# Recognition of a CopG family regulator by a nanobody

The target was a bacterial transcriptional regulator of the CopG family, possibly a single domain of the full protein.

Target sequence: MGERKFKQSDYMSLQLMEIESFRMALSHQSEENVSFQDAVVLWIAQGYADEFRTQYMKNKGEAEPATA

Starting nanobody (VHH): QVQLQESGGGLVQAGGSLRLSCAASGRTSSIDLMGWYRQAPGKERELVATILRRDYTIYADSVRGRFTIARDNAKNTVYLQMNSLNPEDTAVYYCNAVRLLRGLRGSENYWGQGTQVTVSS

The predicted pose of the binder on its target:
Amino acid sequence: MGERKFKQSDYMSLQLMEIESFRMALSHQSEENVSFQDAVVLWIAQGYADEFRTQYMKNKGEAEPATA
Amino acid sequence: QVQLQESGGGLVQAGGSLRLSCAASGRTSSIDLMGWYRQAPGKERELVATILRRDYTIYADSVRGRFTIARDNAKNTVYLQMNSLNPEDTAVYYCNAVRLLRGLRGSENYWGQGTQVTVSS
């Protein structure tokens, strides 16, 4: 609460971090520098984008309190 | 927590073929990539081929067109079909599996014991 002054899309920020981790793993495995754009394409094609959305929506639903 | 068992190595004449197999066991449901590396005496280990969970493949230039990687998900097994072998393909071939970790924690790598491939001229 105290340090966050503006509404931010945590969905986008968190997913970009996961995609960057994926990009780094691919680059290590291929011994080539995989671009972020190529990593995004593979992230979607491999189904990780759908899995991320599902898990995010589950976590968001679990974090909301019941109404009083 | 993933164990990999290679098989199919051996001695073959130049121009011949071999098929390597790598069977994965243990906690295999979260493996994201599988592949083959090789190491010849006195050289560094190098990528041969890798395959992602939806069959996207990457090959080293030196093997492209001669080697084919494939996966049988029902058996948790990855194959490397090696055709048109030449003496420069002689090496110990290692199976590798990678599990990607969430939250920028990197990855876990698992390796087999290796299988010798020797190509005589």

The target's site was largely helical. One stretch ran from Met17 to Ser30 and included Glu18, Phe22, Ala25, Leu26, His28 and Gln29. Another ran from Leu42 to Phe52 and included Gln46, Tyr48 and Glu51. Numbering is sequential along each chain and follows no antibody scheme.

Every structure, gain, loss and neutral effect described here was computed rather than measured. Each mutant was compared with its parent, the best design up to that point.

## 1. L104V

The CDR3 change L104V gave a predicted gain. Leucine had rested against target Met17 and Ser21, which the shorter valine only grazed. Elsewhere, binder Leu100 and Arg102 gained contact with target Tyr48, and binder Leu52 with target Phe22, while binder Leu47 left target Ser30. The benefit may have come from this resettling. The mutant became the parent.

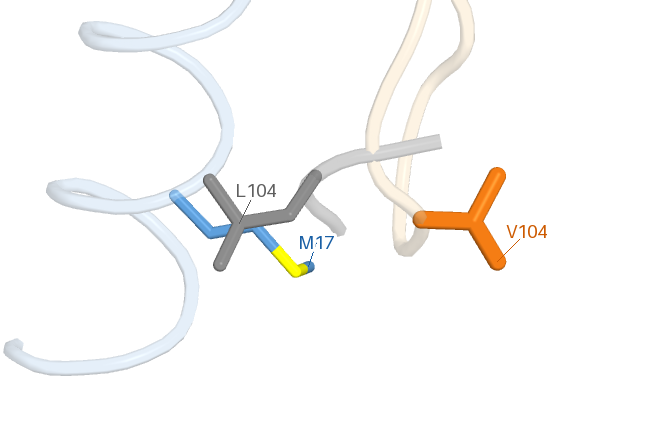
L104V near target Met17, with the old binder laid onto the new pose (old side chain gray, new orange, target residues blue). Only one of the repeated predictions is pictured each time, with dashes for its possible hydrogen bonds; the description keeps to bonds found in a majority of the models.

## 2. L52F

L52F, in CDR2, caused a large predicted loss. Leucine had fitted against target Phe22, Leu26 and Gln46, but the mutant could not be placed reliably on the target. A rigid aromatic ring was probably too bulky for this space.

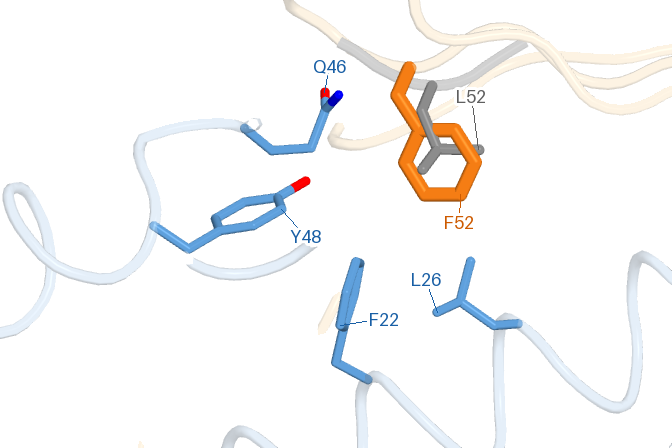
L52F with target Phe22, Leu26, Gln46 and Tyr48.

## 3. L33F

For L33F, in CDR1, the predicted effect was positive. Leucine had scarcely reached target Leu26 and Gln29, whereas phenylalanine lay against Phe22, Ala25 and Leu26. The ring appeared to cover an underfilled hydrophobic patch, outweighing the contact that binder Leu52 lost with target Phe22. The change was kept.

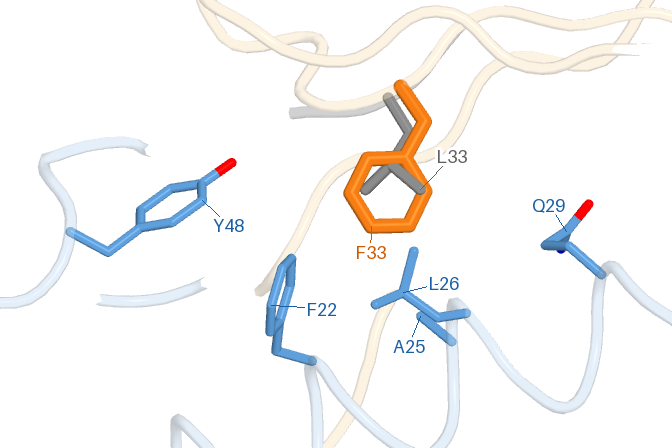
L33F with target Phe22, Ala25, Leu26, Gln29 and Tyr48.

## 4. R54H

A predicted loss followed R54H in CDR2. Arginine had hydrogen-bonded to the backbone of target Ala45 and leaned on Gln46. Histidine made only marginal contact with either, probably because it lacked arginine's reach.

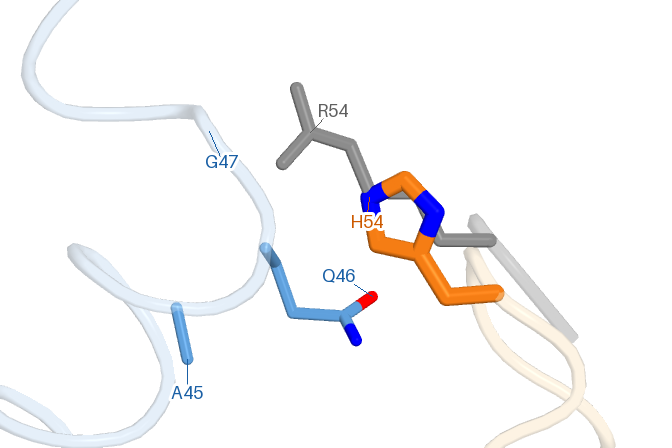
R54H with target Ala45, Gln46 and Gly47.

## 5. Y56F

The predicted effect of Y56F, also in CDR2, was negative. Both rings lay against target Leu42, and binder Arg53 even gained a hydrogen bond to target Tyr48. The contacts did not explain why removing the hydroxyl was unfavorable.

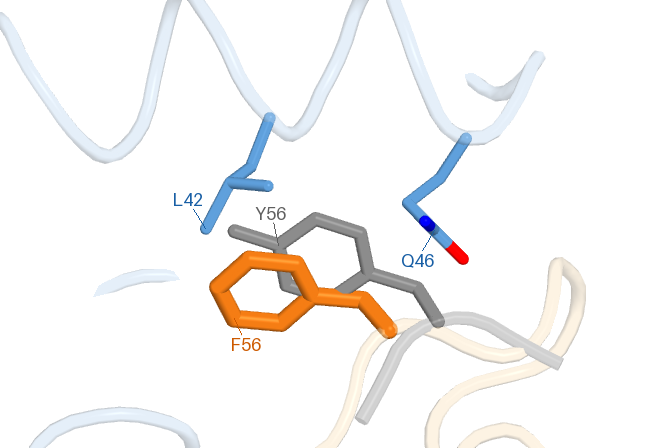
Y56F with target Leu42 and Gln46.

## 6. R54H, Y56F and L100V

Combining R54H and Y56F with the CDR3 change L100V produced a large predicted loss. No dependable binding arrangement emerged. The first two changes had each been unfavorable alone, and the third shortened a leucine that contacted target Phe22 and Tyr48. The penalties may have accumulated, but the share of L100V was unknown.

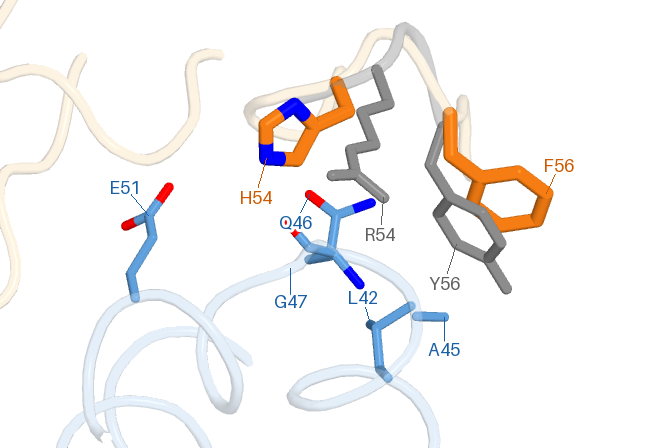
Y56F and R54H laid onto the parent's pose, with target Leu42, Ala45, Gln46, Gly47 and Glu51.

## 7. F33D, L52P and G106T

F33D, L52P and G106T, one in each CDR, together brought a large predicted loss. The mutant's position on the target was uncertain. Aspartate put a charge where a ring had covered target Phe22, Ala25 and Leu26. Proline constrained the backbone at a position touching target Gln46, and threonine replaced a glycine whose backbone hydrogen-bonded to target Ser21. Any of these could have been disruptive.

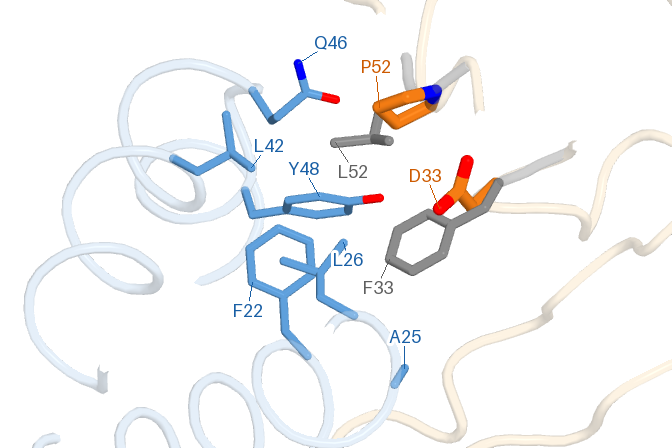
F33D and L52P laid onto the parent's pose, with target Phe22, Ala25, Leu26, Leu42, Gln46 and Tyr48.

## 8. R54H, S107F and N109K

R54H joined with the CDR3 changes S107F and N109K yielded a predicted gain. Ser107 had only brushed target Ala25, but phenylalanine spread over Met24, Ala25 and His28. Asn109 had made little contact with target Gln29 in the parent, whereas the longer lysine hydrogen-bonded to His28 and Gln29 and lay along His28.

His54 touched target Gln46 but lacked arginine's bond to Ala45, and binder Arg102 lost contact with target Tyr48. Since R54H alone had been unfavorable, the gain probably came from CDR3, though its two changes could not be separated. All three were carried forward.

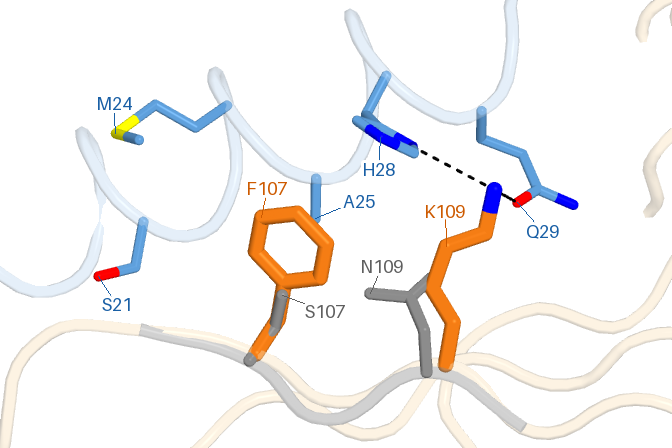
S107F and N109K with target Ser21, Met24, Ala25, His28 and Gln29.

## 9. R53Y

R53Y, in CDR2, led to a predicted loss. Arginine had formed a salt bridge with target Glu51, made hydrogen bonds with Gln46 and lain against Gln46 and Tyr48. The uncharged tyrosine kept only a glancing contact with Tyr48. Renewed contact between binder Leu52 and target Phe22 apparently did not compensate.

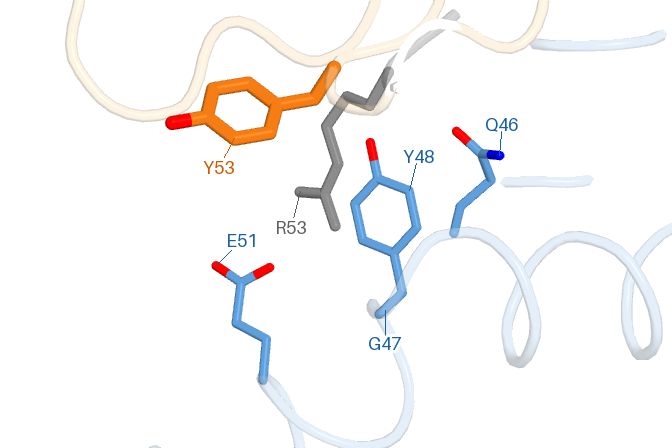
R53Y with target Gln46, Gly47, Tyr48 and Glu51.

## 10. N96L

At the base of CDR3, N96L incurred a large predicted loss. Asparagine had hydrogen-bonded to target Gln29, and the leucine mutant had no well-defined placement. Leucine is similar in size but its side chain cannot hydrogen-bond, which suggested that polarity mattered here.

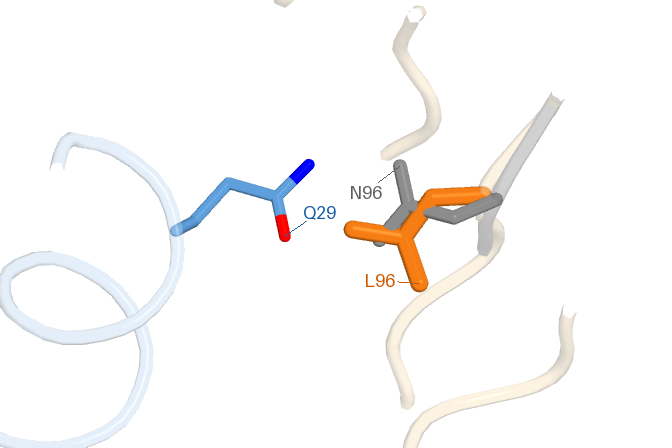
N96L laid onto the parent's pose, with target Gln29.

## 11. G35E

The predicted effect of G35E, in CDR1, was strongly negative. Glycine had sat at the edge of contact with target Gln29, and with glutamate the complex could not be modelled convincingly. The absence of a side chain may have left room for Gln29 to meet its polar partners.

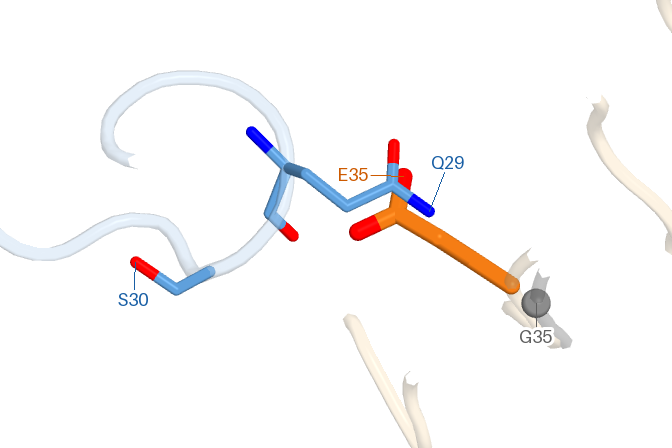
G35E laid onto the parent's pose, with target Gln29 and Ser30.

## 12. H54F

H54F was predicted to be essentially neutral. Both rings rested on target Gln46, and neither made the bond to Ala45 that arginine once had, so histidine's polarity seemed to add little. The parent kept His54.

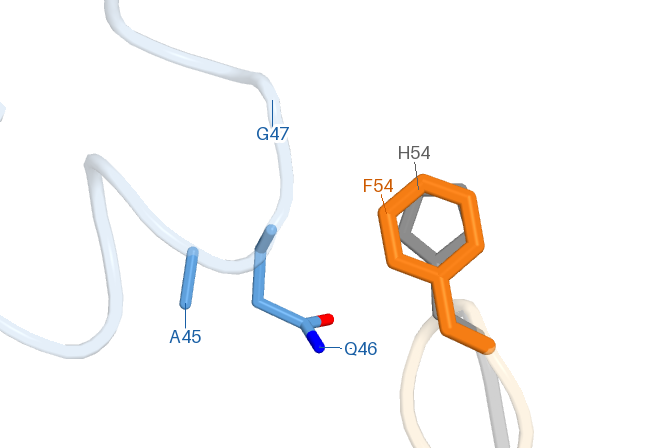
H54F with target Ala45, Gln46 and Gly47.

## 13. F107P

A large predicted loss came with F107P. The change removed the ring covering target Met24, Ala25 and His28, and the binding geometry became uncertain. Earlier designs had tolerated a small serine here, so proline's restriction of the CDR3 backbone probably added to the cost.

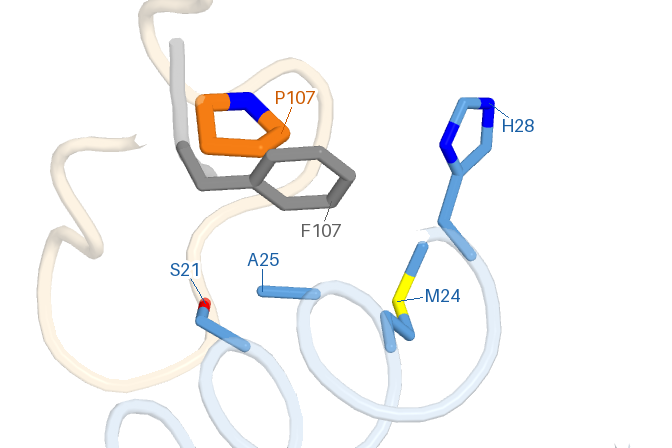
F107P laid onto the parent's pose, with target Ser21, Met24, Ala25 and His28.

## 14. R102L

R102L, in CDR3, resulted in a large predicted loss. Arginine had lain against target Glu18 and formed salt bridges with both Glu18 and Glu51. Leucine hardly met Glu18 and offered no charge. The arginine had apparently tied the loop to both stretches of the site.

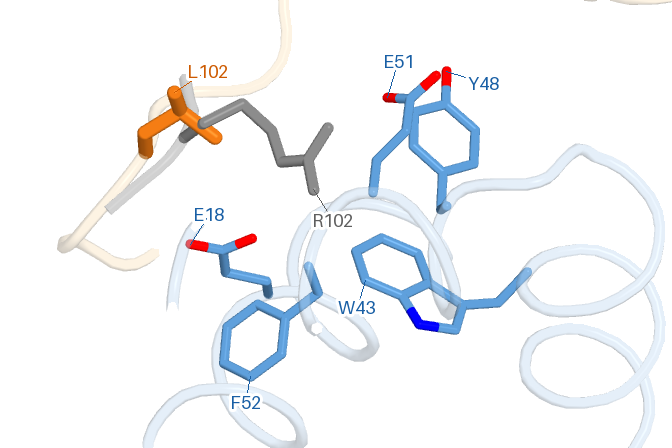
R102L with target Glu18, Trp43, Tyr48, Glu51 and Phe52.

## 15. V98A

For the CDR3 change V98A, the predicted effect was strongly negative. Valine had only lightly touched target Ala25 and Gln29, and alanine still skimmed Gln29, so direct contacts explained little. However, binder Tyr37 lost its hydrogen bond to the backbone of target Gln29, and binder Arg102 no longer lay against target Glu18. New contacts with target Ser30, Glu31 and Tyr48 did not offset the loss. Valine may have braced its neighbors.

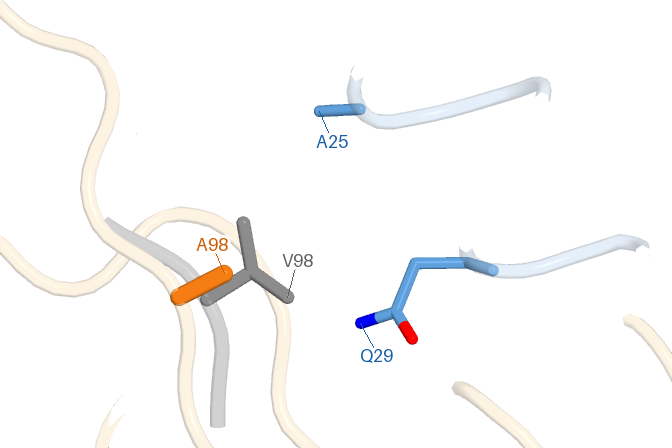
V98A with target Ala25 and Gln29.

## 16. F33D, R102L and G103N

Together, F33D, R102L and G103N gave a large predicted loss. No trustworthy model of the complex resulted. The changes removed the ring over the target's Phe22 patch, the salt bridges to Glu18 and Glu51, and a glycine whose backbone hydrogen-bonded to Glu18. R102L had been very costly alone, so the result said little about the other two.

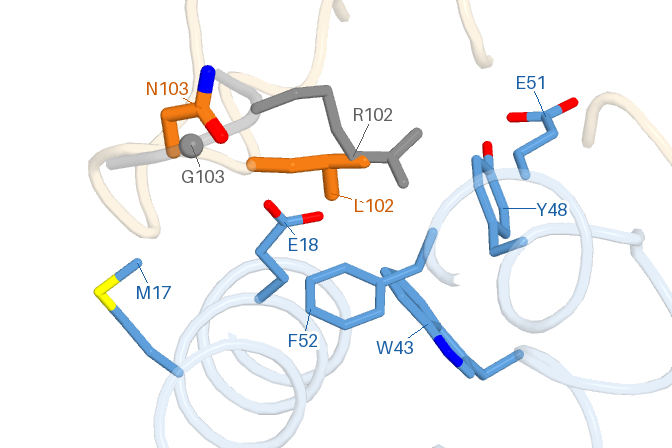
R102L and G103N laid onto the parent's pose, with target Met17, Glu18, Trp43, Tyr48, Glu51 and Phe52.

## 17. R53V

R53V had a negative predicted effect. Valine kept a hydrogen bond from its own backbone to target Gln46 but gave up arginine's other contacts, including the Glu51 salt bridge. Binder Leu52 and His54 gained contacts with target Phe22 and Gln46, respectively, while binder Arg102 lay less closely against target Glu18. Like tyrosine, valine seemed unable to replace a long, positively charged side chain.

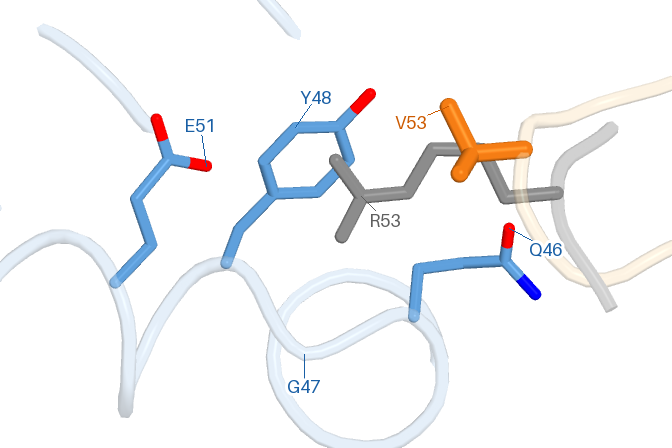
R53V with target Gln46, Gly47, Tyr48 and Glu51.

## 18. N96Y

With N96Y, the predicted loss was large. Tyrosine pressed against target Gln29 instead of hydrogen-bonding to it, and the nanobody shifted. Binder Tyr37 lost a hydrogen bond to Gln29, binder Thr50 lost close contact with it, and binder Arg53 lost its bond to the backbone of target Gln46. Taken with N96L, this suggested that the position needed a compact polar side chain.

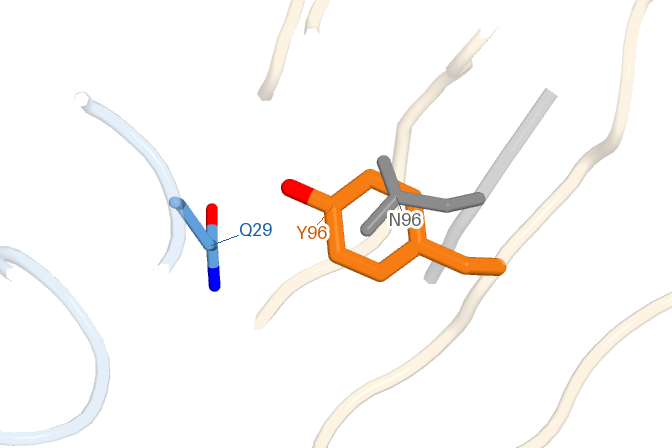
N96Y with target Gln29.

## What the target favored

The best design was mutant 8, which carried L33F, R54H, L104V, S107F and N109K. It showed a large predicted gain over the starting nanobody, and its interface was modelled with confidence.

Final sequence: QVQLQESGGGLVQAGGSLRLSCAASGRTSSIDFMGWYRQAPGKERELVATILRHDYTIYADSVRGRFTIARDNAKNTVYLQMNSLNPEDTAVYYCNAVRLLRGVRGFEKYWGQGTQVTVSS

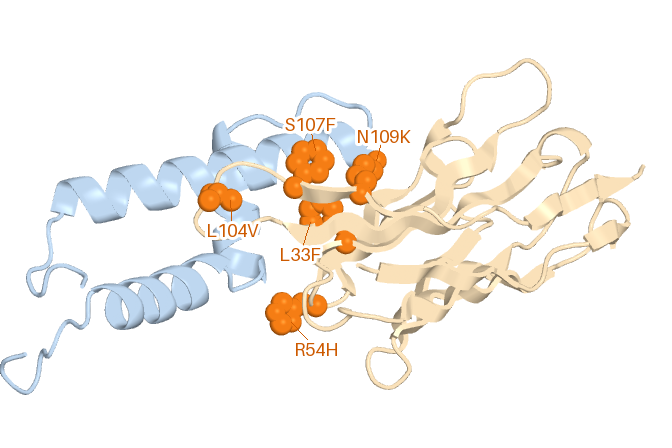
The final complex, with the target pale blue, the binder pale orange and side chains that differ from the start as orange spheres.

The predictions favored a polar surround for target Gln29, with hydrogen bonds from binder Tyr37, Thr50, Asn96 and Lys109. Nearby, binder Gly35 and Val98 appeared to maintain the fit despite little direct contact. Target Glu18 and Glu51 were best met by long, positive side chains, supplied by binder Arg102 and Arg53.

Hydrophobic contact depended on shape. Phenylalanine was favored at binder position 33, over target Phe22, Ala25 and Leu26, and probably at 107, over Met24, Ala25 and His28. Binder position 52 preferred leucine, 56 tyrosine and 104 valine. At 54, arginine outperformed histidine when compared alone, although its return was never tested in the final design.

The predictions argued against added bulk at binder positions 35, 52 and 96, a nonpolar side chain at 96, a smaller one at 98, proline at 107, and loss of the positive charge at 53 or 102.